User: Which surface of the UPF0342 protein YheA does this nanobody cover?

Target sequence: MAVNFYDVAYDLENALRGSEEFTRLKNLYDEVNADESAKRMFENFRDVQLRLQQKQMAGEEITQEEVTQAQKTVALVQQHEKISQLMEAEQRMSMLIGELNKIIMKPLEELYGSVEG

Starting nanobody: QVQLVESGGGLVQPGRSLRLSCAASGYDIVLSELAWYRQAPGKQRELVASINPFNYTNYADSVKGRFTISRDNGKNTVYLQMNSLKPEDTAVYYCNVDYGAYWGQGTQVTVSS

Modelled complex:
């Protein structure tokens, strides 16, 4: 019987949804979004982060005012325990996804060499 | 024109220390996730350490307790302090910004008696 890639992919999705890493991330995300003040603070941090990243990737220099705003945003978020825990959980999830991607890409890396050689 | 320039690599004896630096230009790291990866000959590039904008860190099991990642946003620089070096730490070390968005050219670390 041939393996259906999509059936296996959905099994992986289900495993991820049940993982300790995703469960913790979801619980912290829900906690932050249930607190209106925390939600606004987290959304503002993320908006500033995305805007600065996109601007710099487009080759634009960011202003001192933008750097100062970013520093203030970091200082506020660092004082908030649940947002800090959410950010830590996001980092762990990103590492897990990275490891899964390495497994998926292994056949291609073996064929072409690592780092798209 | 983003550049990440690693420095501080070299040849050292087992048990010694090195401090790697990665200076960014053309990109301000204030809100970035930063990481060090390494790649030994014939092996896949592996994560060594990461640090988020709030100074939360993660380490590969093989380096926990020996390596310390840190950042200095004012100097736009990320560091890797490598203590108690072992021959198995021999690799090219790469600095990374924002989950693979930018990579340095690498600096060689060789631990050999």
């Amino acid at each position: 019987m041939a393996v259906n890639f999509y059936d296996v992919a959905y099994d992986l999705e289900n495993a991820l949804r049940g993982s300790e890493e995703f469960t913790r991330l979801k619980n912290l995300y829900d906690e932050v979004n249930a607190d209106e003040s925390a939600k606004r603070m987290f959304e503002n941090f993320r908006d500033v982060q995305l805007r600065l990243q996109q601007k710099q990737m487009a080759g634009e220099e960011i202003t001192q005012e933008e750097v100062t705003q970013a520093q203030k945003t970091v200082a506020l978020v660092q004082q908030h325990e649940k947002i800090s825990q959410l950010m830590e959980a996001e980092q762990r999830m990103s590492m897990l996804i990275g490891e899964l991607n390495k497994i998926i890409m292994k056949p291609l890396e073996e064929l072409y060499g690592s780092v798209e050689g | 024109q983003v550049q990440l320039v690693e420095s501080g690599g070299g040849l050292v004896q087992p048990g010694r220390s090195l401090r790697l630096s990665c200076a960014a230009s053309g990109y301000d790291i204030v809100l970035s996730e930063l990481a060090w990866y390494r790649q030994a000959p014939g092996k896949q590039r592996e994560l060594v350490a990461s640090i988020n904008p709030f100074n939360y860190t993660n380490y590969a099991d093989s380096v926990k307790g020996r390596f310390t990642i840190s950042r200095d946003n004012g100097k736009n620089t990320v560091y890797l302090q490598m203590n108690s070096l072992k021959p198995e730490d021999t690799a090219v070390y790469y600095c990374n910004v924002d989950y693979g968005a930018y990579w340095g050219q690498g600096t060689q670390v060789t631990v050999s008696s």

Advisor: It covers a mostly helical surface. With each chain numbered sequentially, CDR1 lies against target F45, V48, Q49, Q56, I62 and A70. CDR2 reaches from target F45, V74 and V77 across to Q91 and M95, and CDR3 touches target S94. All structures and outcomes here are computed, and none is measured.

User: What does S50N/Y56N/N58I do in CDR2?

Advisor: It is predicted to strengthen binding greatly. Binder N50 keeps serine's hydrogen bond to target Q91 and adds packing on Q91 and M95. Residue 56 moves from target S84 to E88 and gains a backbone hydrogen bond to Q91. Binder I58 gives up a hydrogen bond to Q91 but lies against Q91, R92 and M95, whose long side chains plausibly suit a nonpolar partner. The mutations' separate shares are unknown, and all three enter the best design so far.

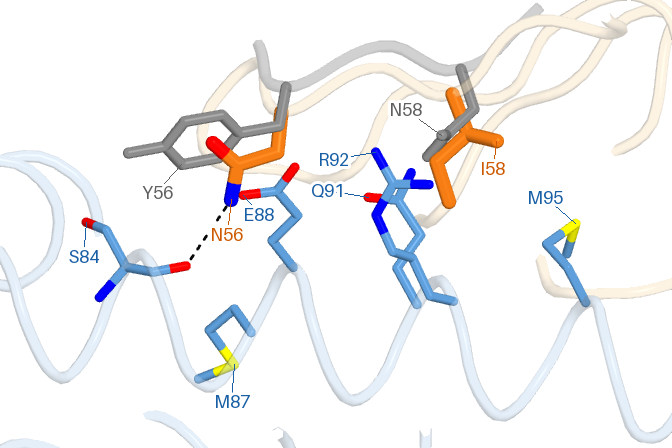
Y56N and N58I near target E88, Q91, R92 and M95, with old side chains gray, new ones orange and target residues blue. In every panel, a dashed line is a polar contact in that particular model; the text goes by what most predictions agree on, which may be fewer bonds.

User: What about Y27E/F54I?

Advisor: The pair is predicted to be tolerated, with no clear gain, and is not kept. In CDR1, E27 rests on target Q56 as tyrosine did. In CDR2, I54 loses target F45, V74 and V77, keeps Q78 and M87, and adds S84. A smaller hydrophobic side chain apparently can serve here.

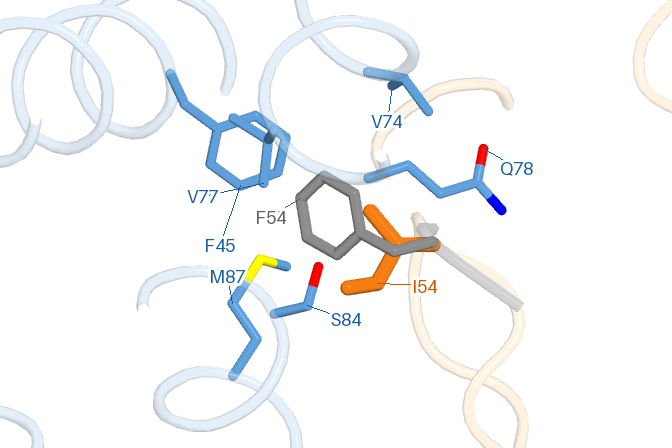
F54I among target F45, V74, V77, Q78, S84 and M87.

User: And F54D?

Advisor: It is expected to reduce affinity sharply, and no reliable binding arrangement emerges. Binder F54 sits among target F45, V74, V77, Q78 and M87. Burying a carboxylate in this mostly nonpolar patch would probably cost its hydration with little in return.

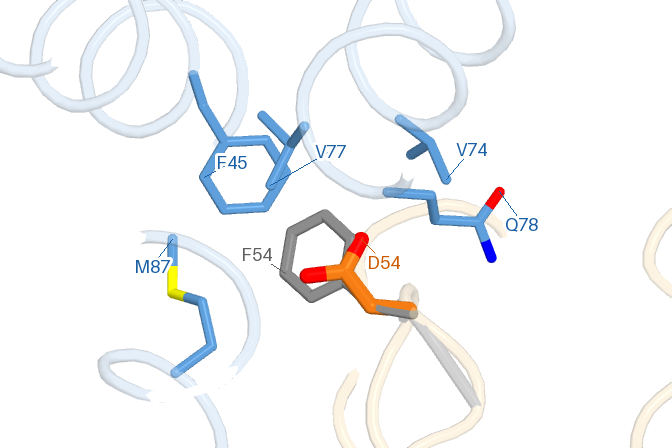
F54D laid onto the earlier design's pose, with target F45, V74, V77, Q78 and M87.

User: How does T57N fare?

Advisor: The predicted effect is neutral, so threonine stays. This CDR2 residue only grazes target Q91, and asparagine finds no consistent partner, suggesting little is at stake.

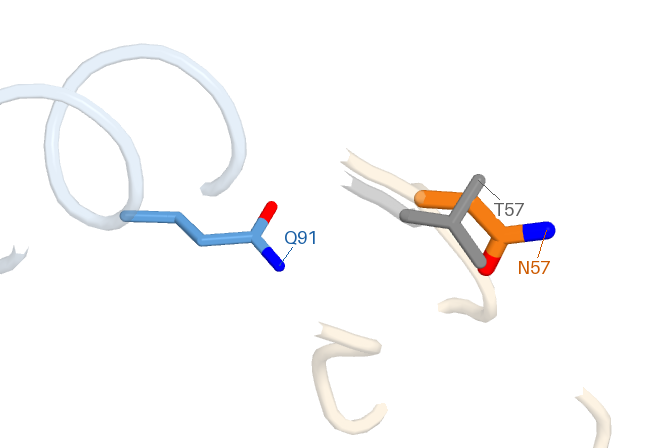
T57N and target Q91.

User: What happens with N52G/Y102H?

Advisor: This mutant is predicted to weaken binding. In CDR2, N52 lies against target Q91, which glycine hardly reaches. In CDR3, histidine loses tyrosine's faint contact with target M57. Losing the side chain beside Q91 may matter more, but the mutations are not separated.

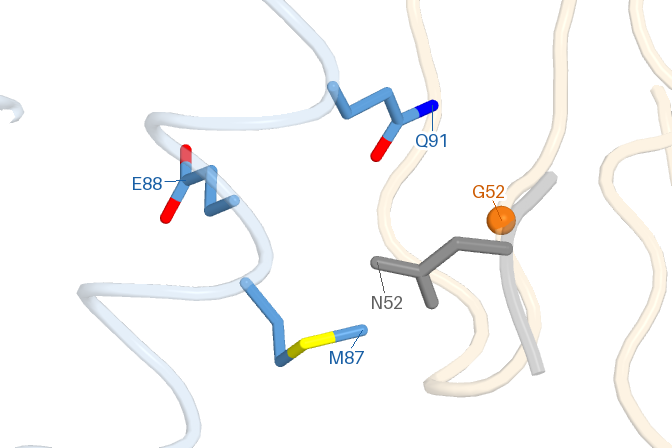
N52G near target M87, E88 and Q91.

User: And L31E/N52I?

Advisor: The predicted effect is strongly negative, and the nanobody binds in a different orientation in the model. L31 in CDR1 normally nestles among target F45, V48, Q49, L52 and A70, with a backbone hydrogen bond to Q49. E31 instead meets target F45, V77 and M87 and hydrogen-bonds to Q78, while residue 52 leaves Q91 for Q49, L50 and Q53. A charge may fit poorly in leucine's hydrophobic site, though either mutation could drive the move.

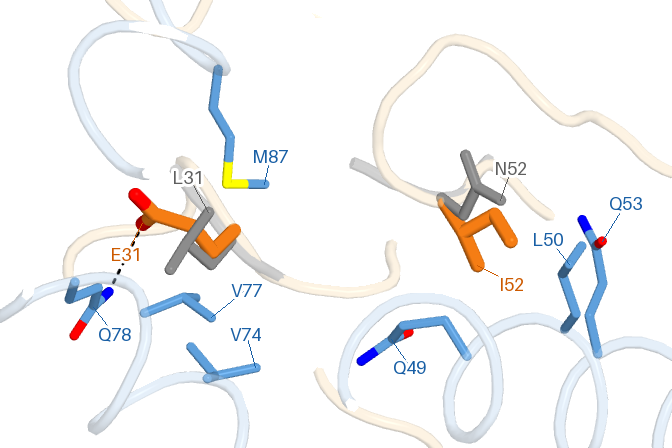
L31E and N52I, with the old binder laid onto the new pose, near target Q49, L50, Q53, V77, Q78 and M87.

User: What does N52Y/F54L/I58Y give?

Advisor: It is predicted to be very damaging, and the model finds no convincing complex. Binder N52 and I58 both adjoin target Q91, so two tyrosines might crowd that helix. The part played by leucine in the patch around target V74 and M87 cannot be read from this combination.

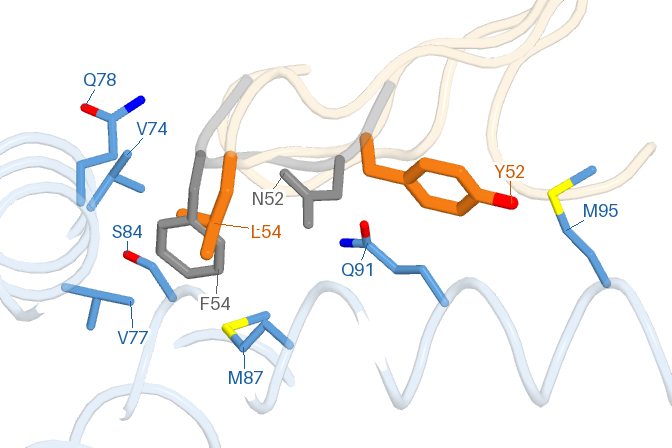
F54L and N52Y near target V74, V77, M87, Q91 and M95.

User: What if N50S restores the original serine?

Advisor: That is expected to enhance affinity. Serine keeps the hydrogen bond to target Q91 while giving up asparagine's packing on Q91 and M95. Elsewhere, binder D28 gains contact with target V67, F54 with S84, and Y102 with M57. The smaller side chain may let the nanobody settle better. The best design so far now carries just Y56N/N58I, so the earlier gain does not need N50.

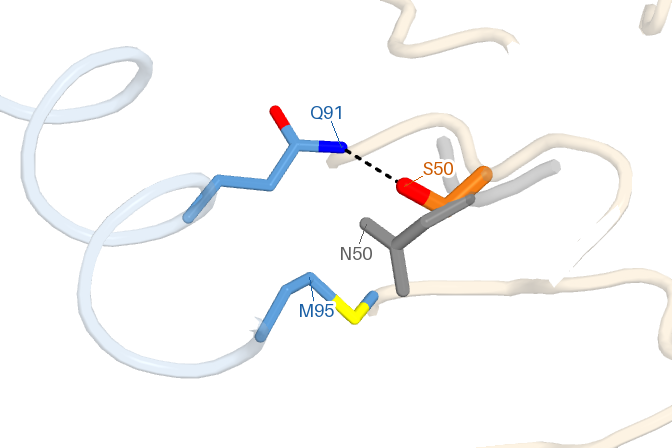
N50S beside target Q91 and M95.

User: How about S50N/Y102F?

Advisor: Binding is predicted to weaken. Binder N50 again hydrogen-bonds to and leans on target Q91, and F102 meets target M57 as tyrosine does. Binder I58 gains target M95, but the D28 and F54 contacts with target V67 and S84 disappear. This largely reverses the previous step, so asparagine is the likelier cause.

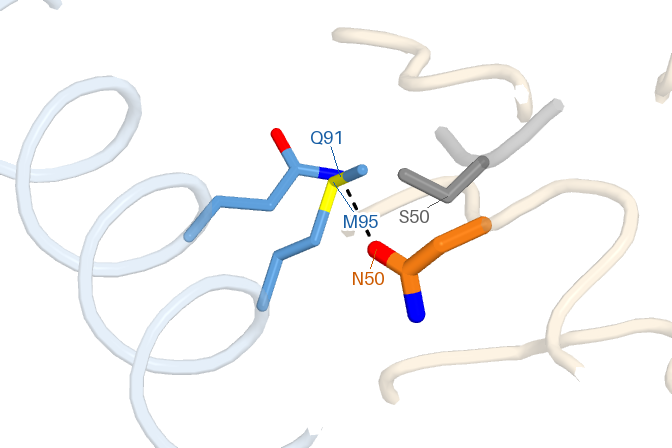
S50N beside target Q91 and M95.

User: What is the outcome for E33V/F54N/Y99I?

Advisor: A large loss of affinity is predicted, with no dependable placement on the target. Before mutation, E33 in CDR1 touches target M95, and Y99 in CDR3 touches S94 and M95. N54 puts a polar group in phenylalanine's nonpolar patch, echoing F54D, although the other mutations may contribute.

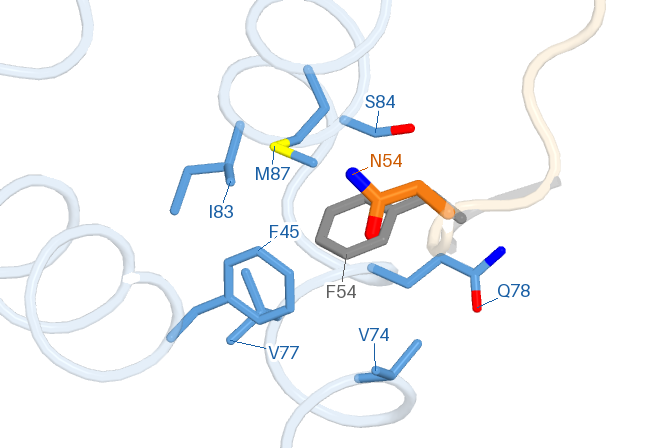
F54N laid onto the earlier design's pose, with target F45, V74, V77, I83 and M87.

User: And L31F/N56R/I58N?

Advisor: This combination is predicted to be severely damaging, and its position on the target is unresolved. It enlarges the binder residue against target V48, Q49 and A70, and replaces both N56, on target E88, and I58, on Q91 and R92. Arginine could in principle pair with E88, but nothing here supports that. Undoing the earlier CDR2 gain may explain part of the loss.

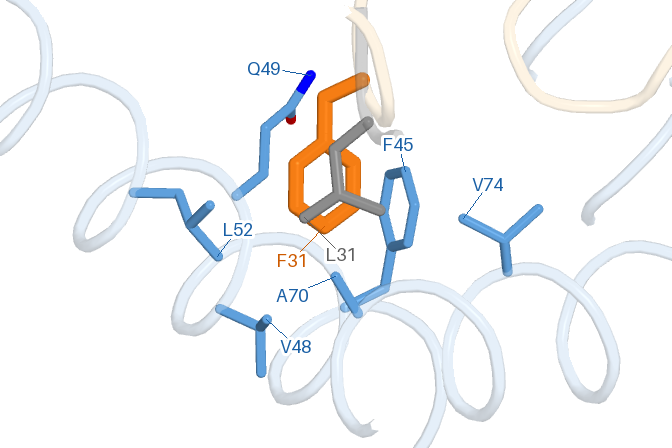
L31F among target F45, V48, Q49, L52, A70 and V74.

User: What about S50G/N52D/I58V?

Advisor: The predicted effect is negative and large. Binder S50 and N52 both hydrogen-bond to target Q91 in the best design so far, whereas G50 and D52 only brush it. Binder V58 keeps Q91 but trades R92 for M95, and contacts elsewhere with target V67, S84 and M95 fade. Losing the hydrogen bonds around Q91 is a plausible cause.

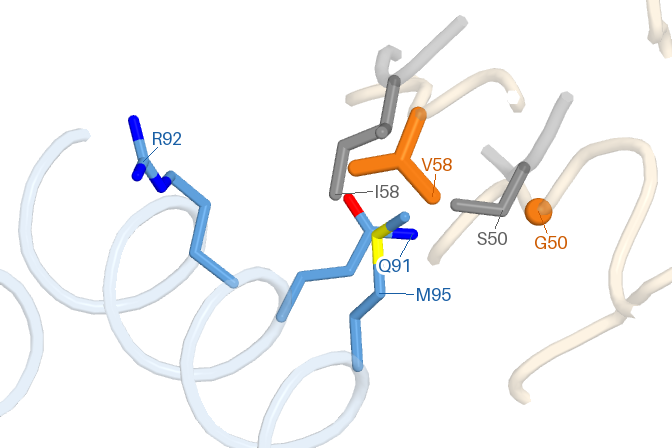
I58V and S50G near target Q91, R92 and M95.

User: How does S50R/N52E do?

Advisor: It is expected to reduce affinity greatly, and no credible complex forms in the model. Long, charged side chains replace the binder's compact hydrogen-bonding partners for target Q91. They probably cannot fit or keep the same geometry.

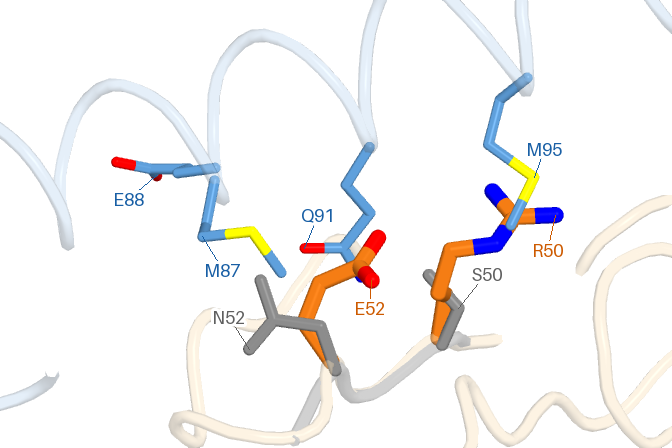
N52E and S50R laid onto the earlier design's pose, with target M87, E88, Q91 and M95.

User: What does Y102I do?

Advisor: It is predicted to be tolerated without benefit, so tyrosine remains. Isoleucine still touches target M57, which suggests that a ring is unnecessary. Binder Y27, P53 and I58 gain target M57, F45 and M95 respectively, while Y99 loses M95, with no clear net effect.

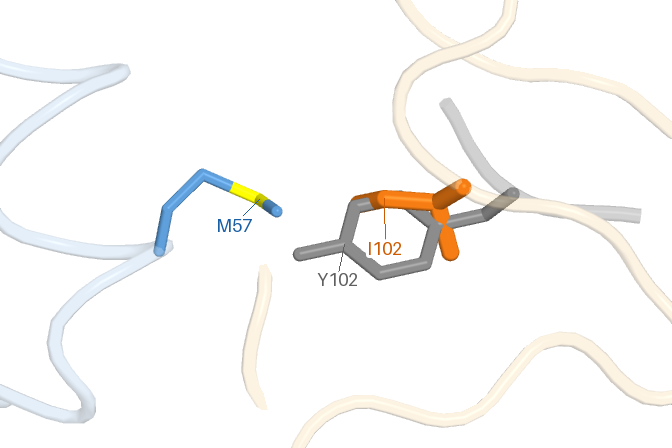
Y102I beside target M57.

User: And F54L/Y99T?

Advisor: The pair is predicted to be advantageous. Binder L54 keeps target V74, V77, Q78, S84 and M87 and the backbone hydrogen bond to Q78, but releases F45 and I83. Binder L31 and P53 now meet target F45, perhaps using room the ring has vacated, and I58 gains M95. Binder T99 leaves target M95 and scarcely reaches S94, and D28 loses V67.

Neither mutation can be credited alone, and both join the best design so far. Leucine's fit here suggests that the tyrosines were the trouble in N52Y/F54L/I58Y.

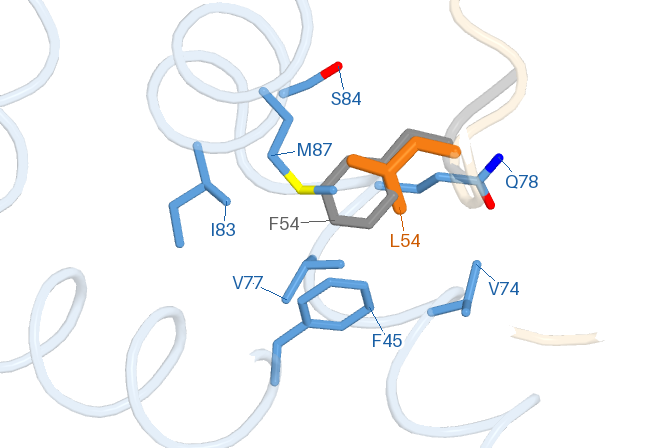
F54L among target F45, V74, V77, Q78, I83, S84 and M87.

User: What about Y27R/L31F/I51V?

Advisor: It is predicted to weaken binding. Binder R27 only skims target Q53 and Q56, where tyrosine rested on Q56. Binder F31 keeps leucine's contacts and adds target V74, while residue 51 in CDR2 stays marginal to Q91. Binder N52 gains a hydrogen bond to the backbone of target M87, but P53 loses F45 and Y102 loses M57. The larger ring may displace its neighbours, though the contacts do not single out a cause.

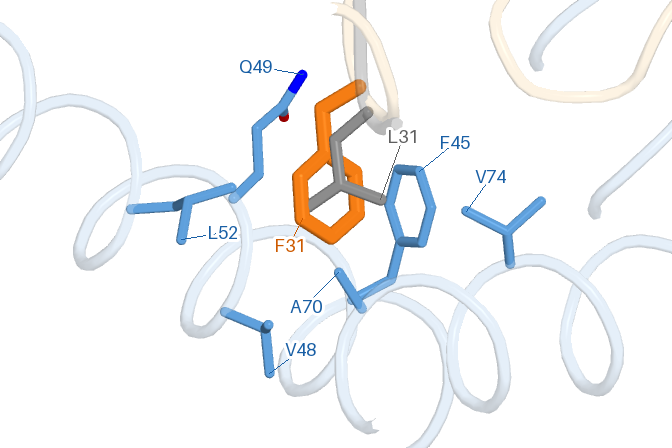
L31F among target F45, V48, Q49, L52, A70 and V74.

User: Which design comes out best overall?

Advisor: The one carrying F54L/Y56N/N58I/Y99T. It is predicted to bind far more strongly than the start, and its interface is modelled with confidence.

Final nanobody: QVQLVESGGGLVQPGRSLRLSCAASGYDIVLSELAWYRQAPGKQRELVASINPLNNTIYADSVKGRFTISRDNGKNTVYLQMNSLKPEDTAVYYCNVDTGAYWGQGTQVTVSS

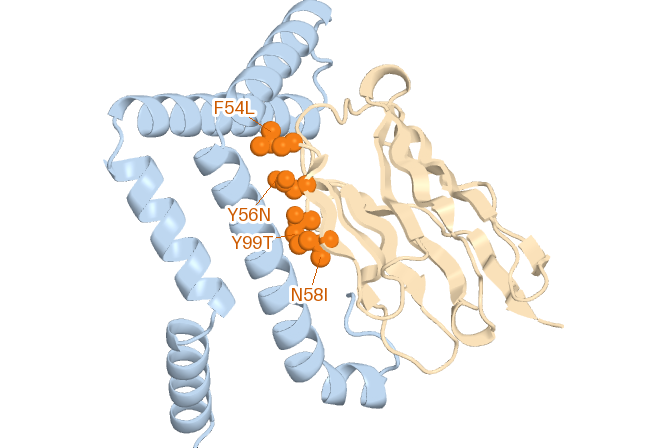
The whole final complex, with the target pale blue, the binder pale orange and side chains that differ from the start as orange spheres.

User: What does this target want from a binder?

Advisor: The predictions favor hydrophobic side chains on two neighbouring patches. Binder L31 fills the one around target F45, V48, L52 and A70. Residue 54 fills the one around target V74, V77 and M87, where leucine, phenylalanine and isoleucine all appear workable.

Around target Q91, they favor small, neutral hydrogen-bonding residues, S50 and N52, flanked by N56 on target E88 and nonpolar I58 on R92 and M95. Binder positions 57 and 102 have some latitude, and 99 need not be aromatic. Binder D28, Q44 and D98 add hydrogen bonds to target Q56, E109 and Q53 respectively, though no mutant tests them.

The predictions argue against a charged or polar residue at binder position 54 and anything larger than serine at 50. Replacing binder L31 or N52 also looks risky, although that evidence comes only from combined mutations.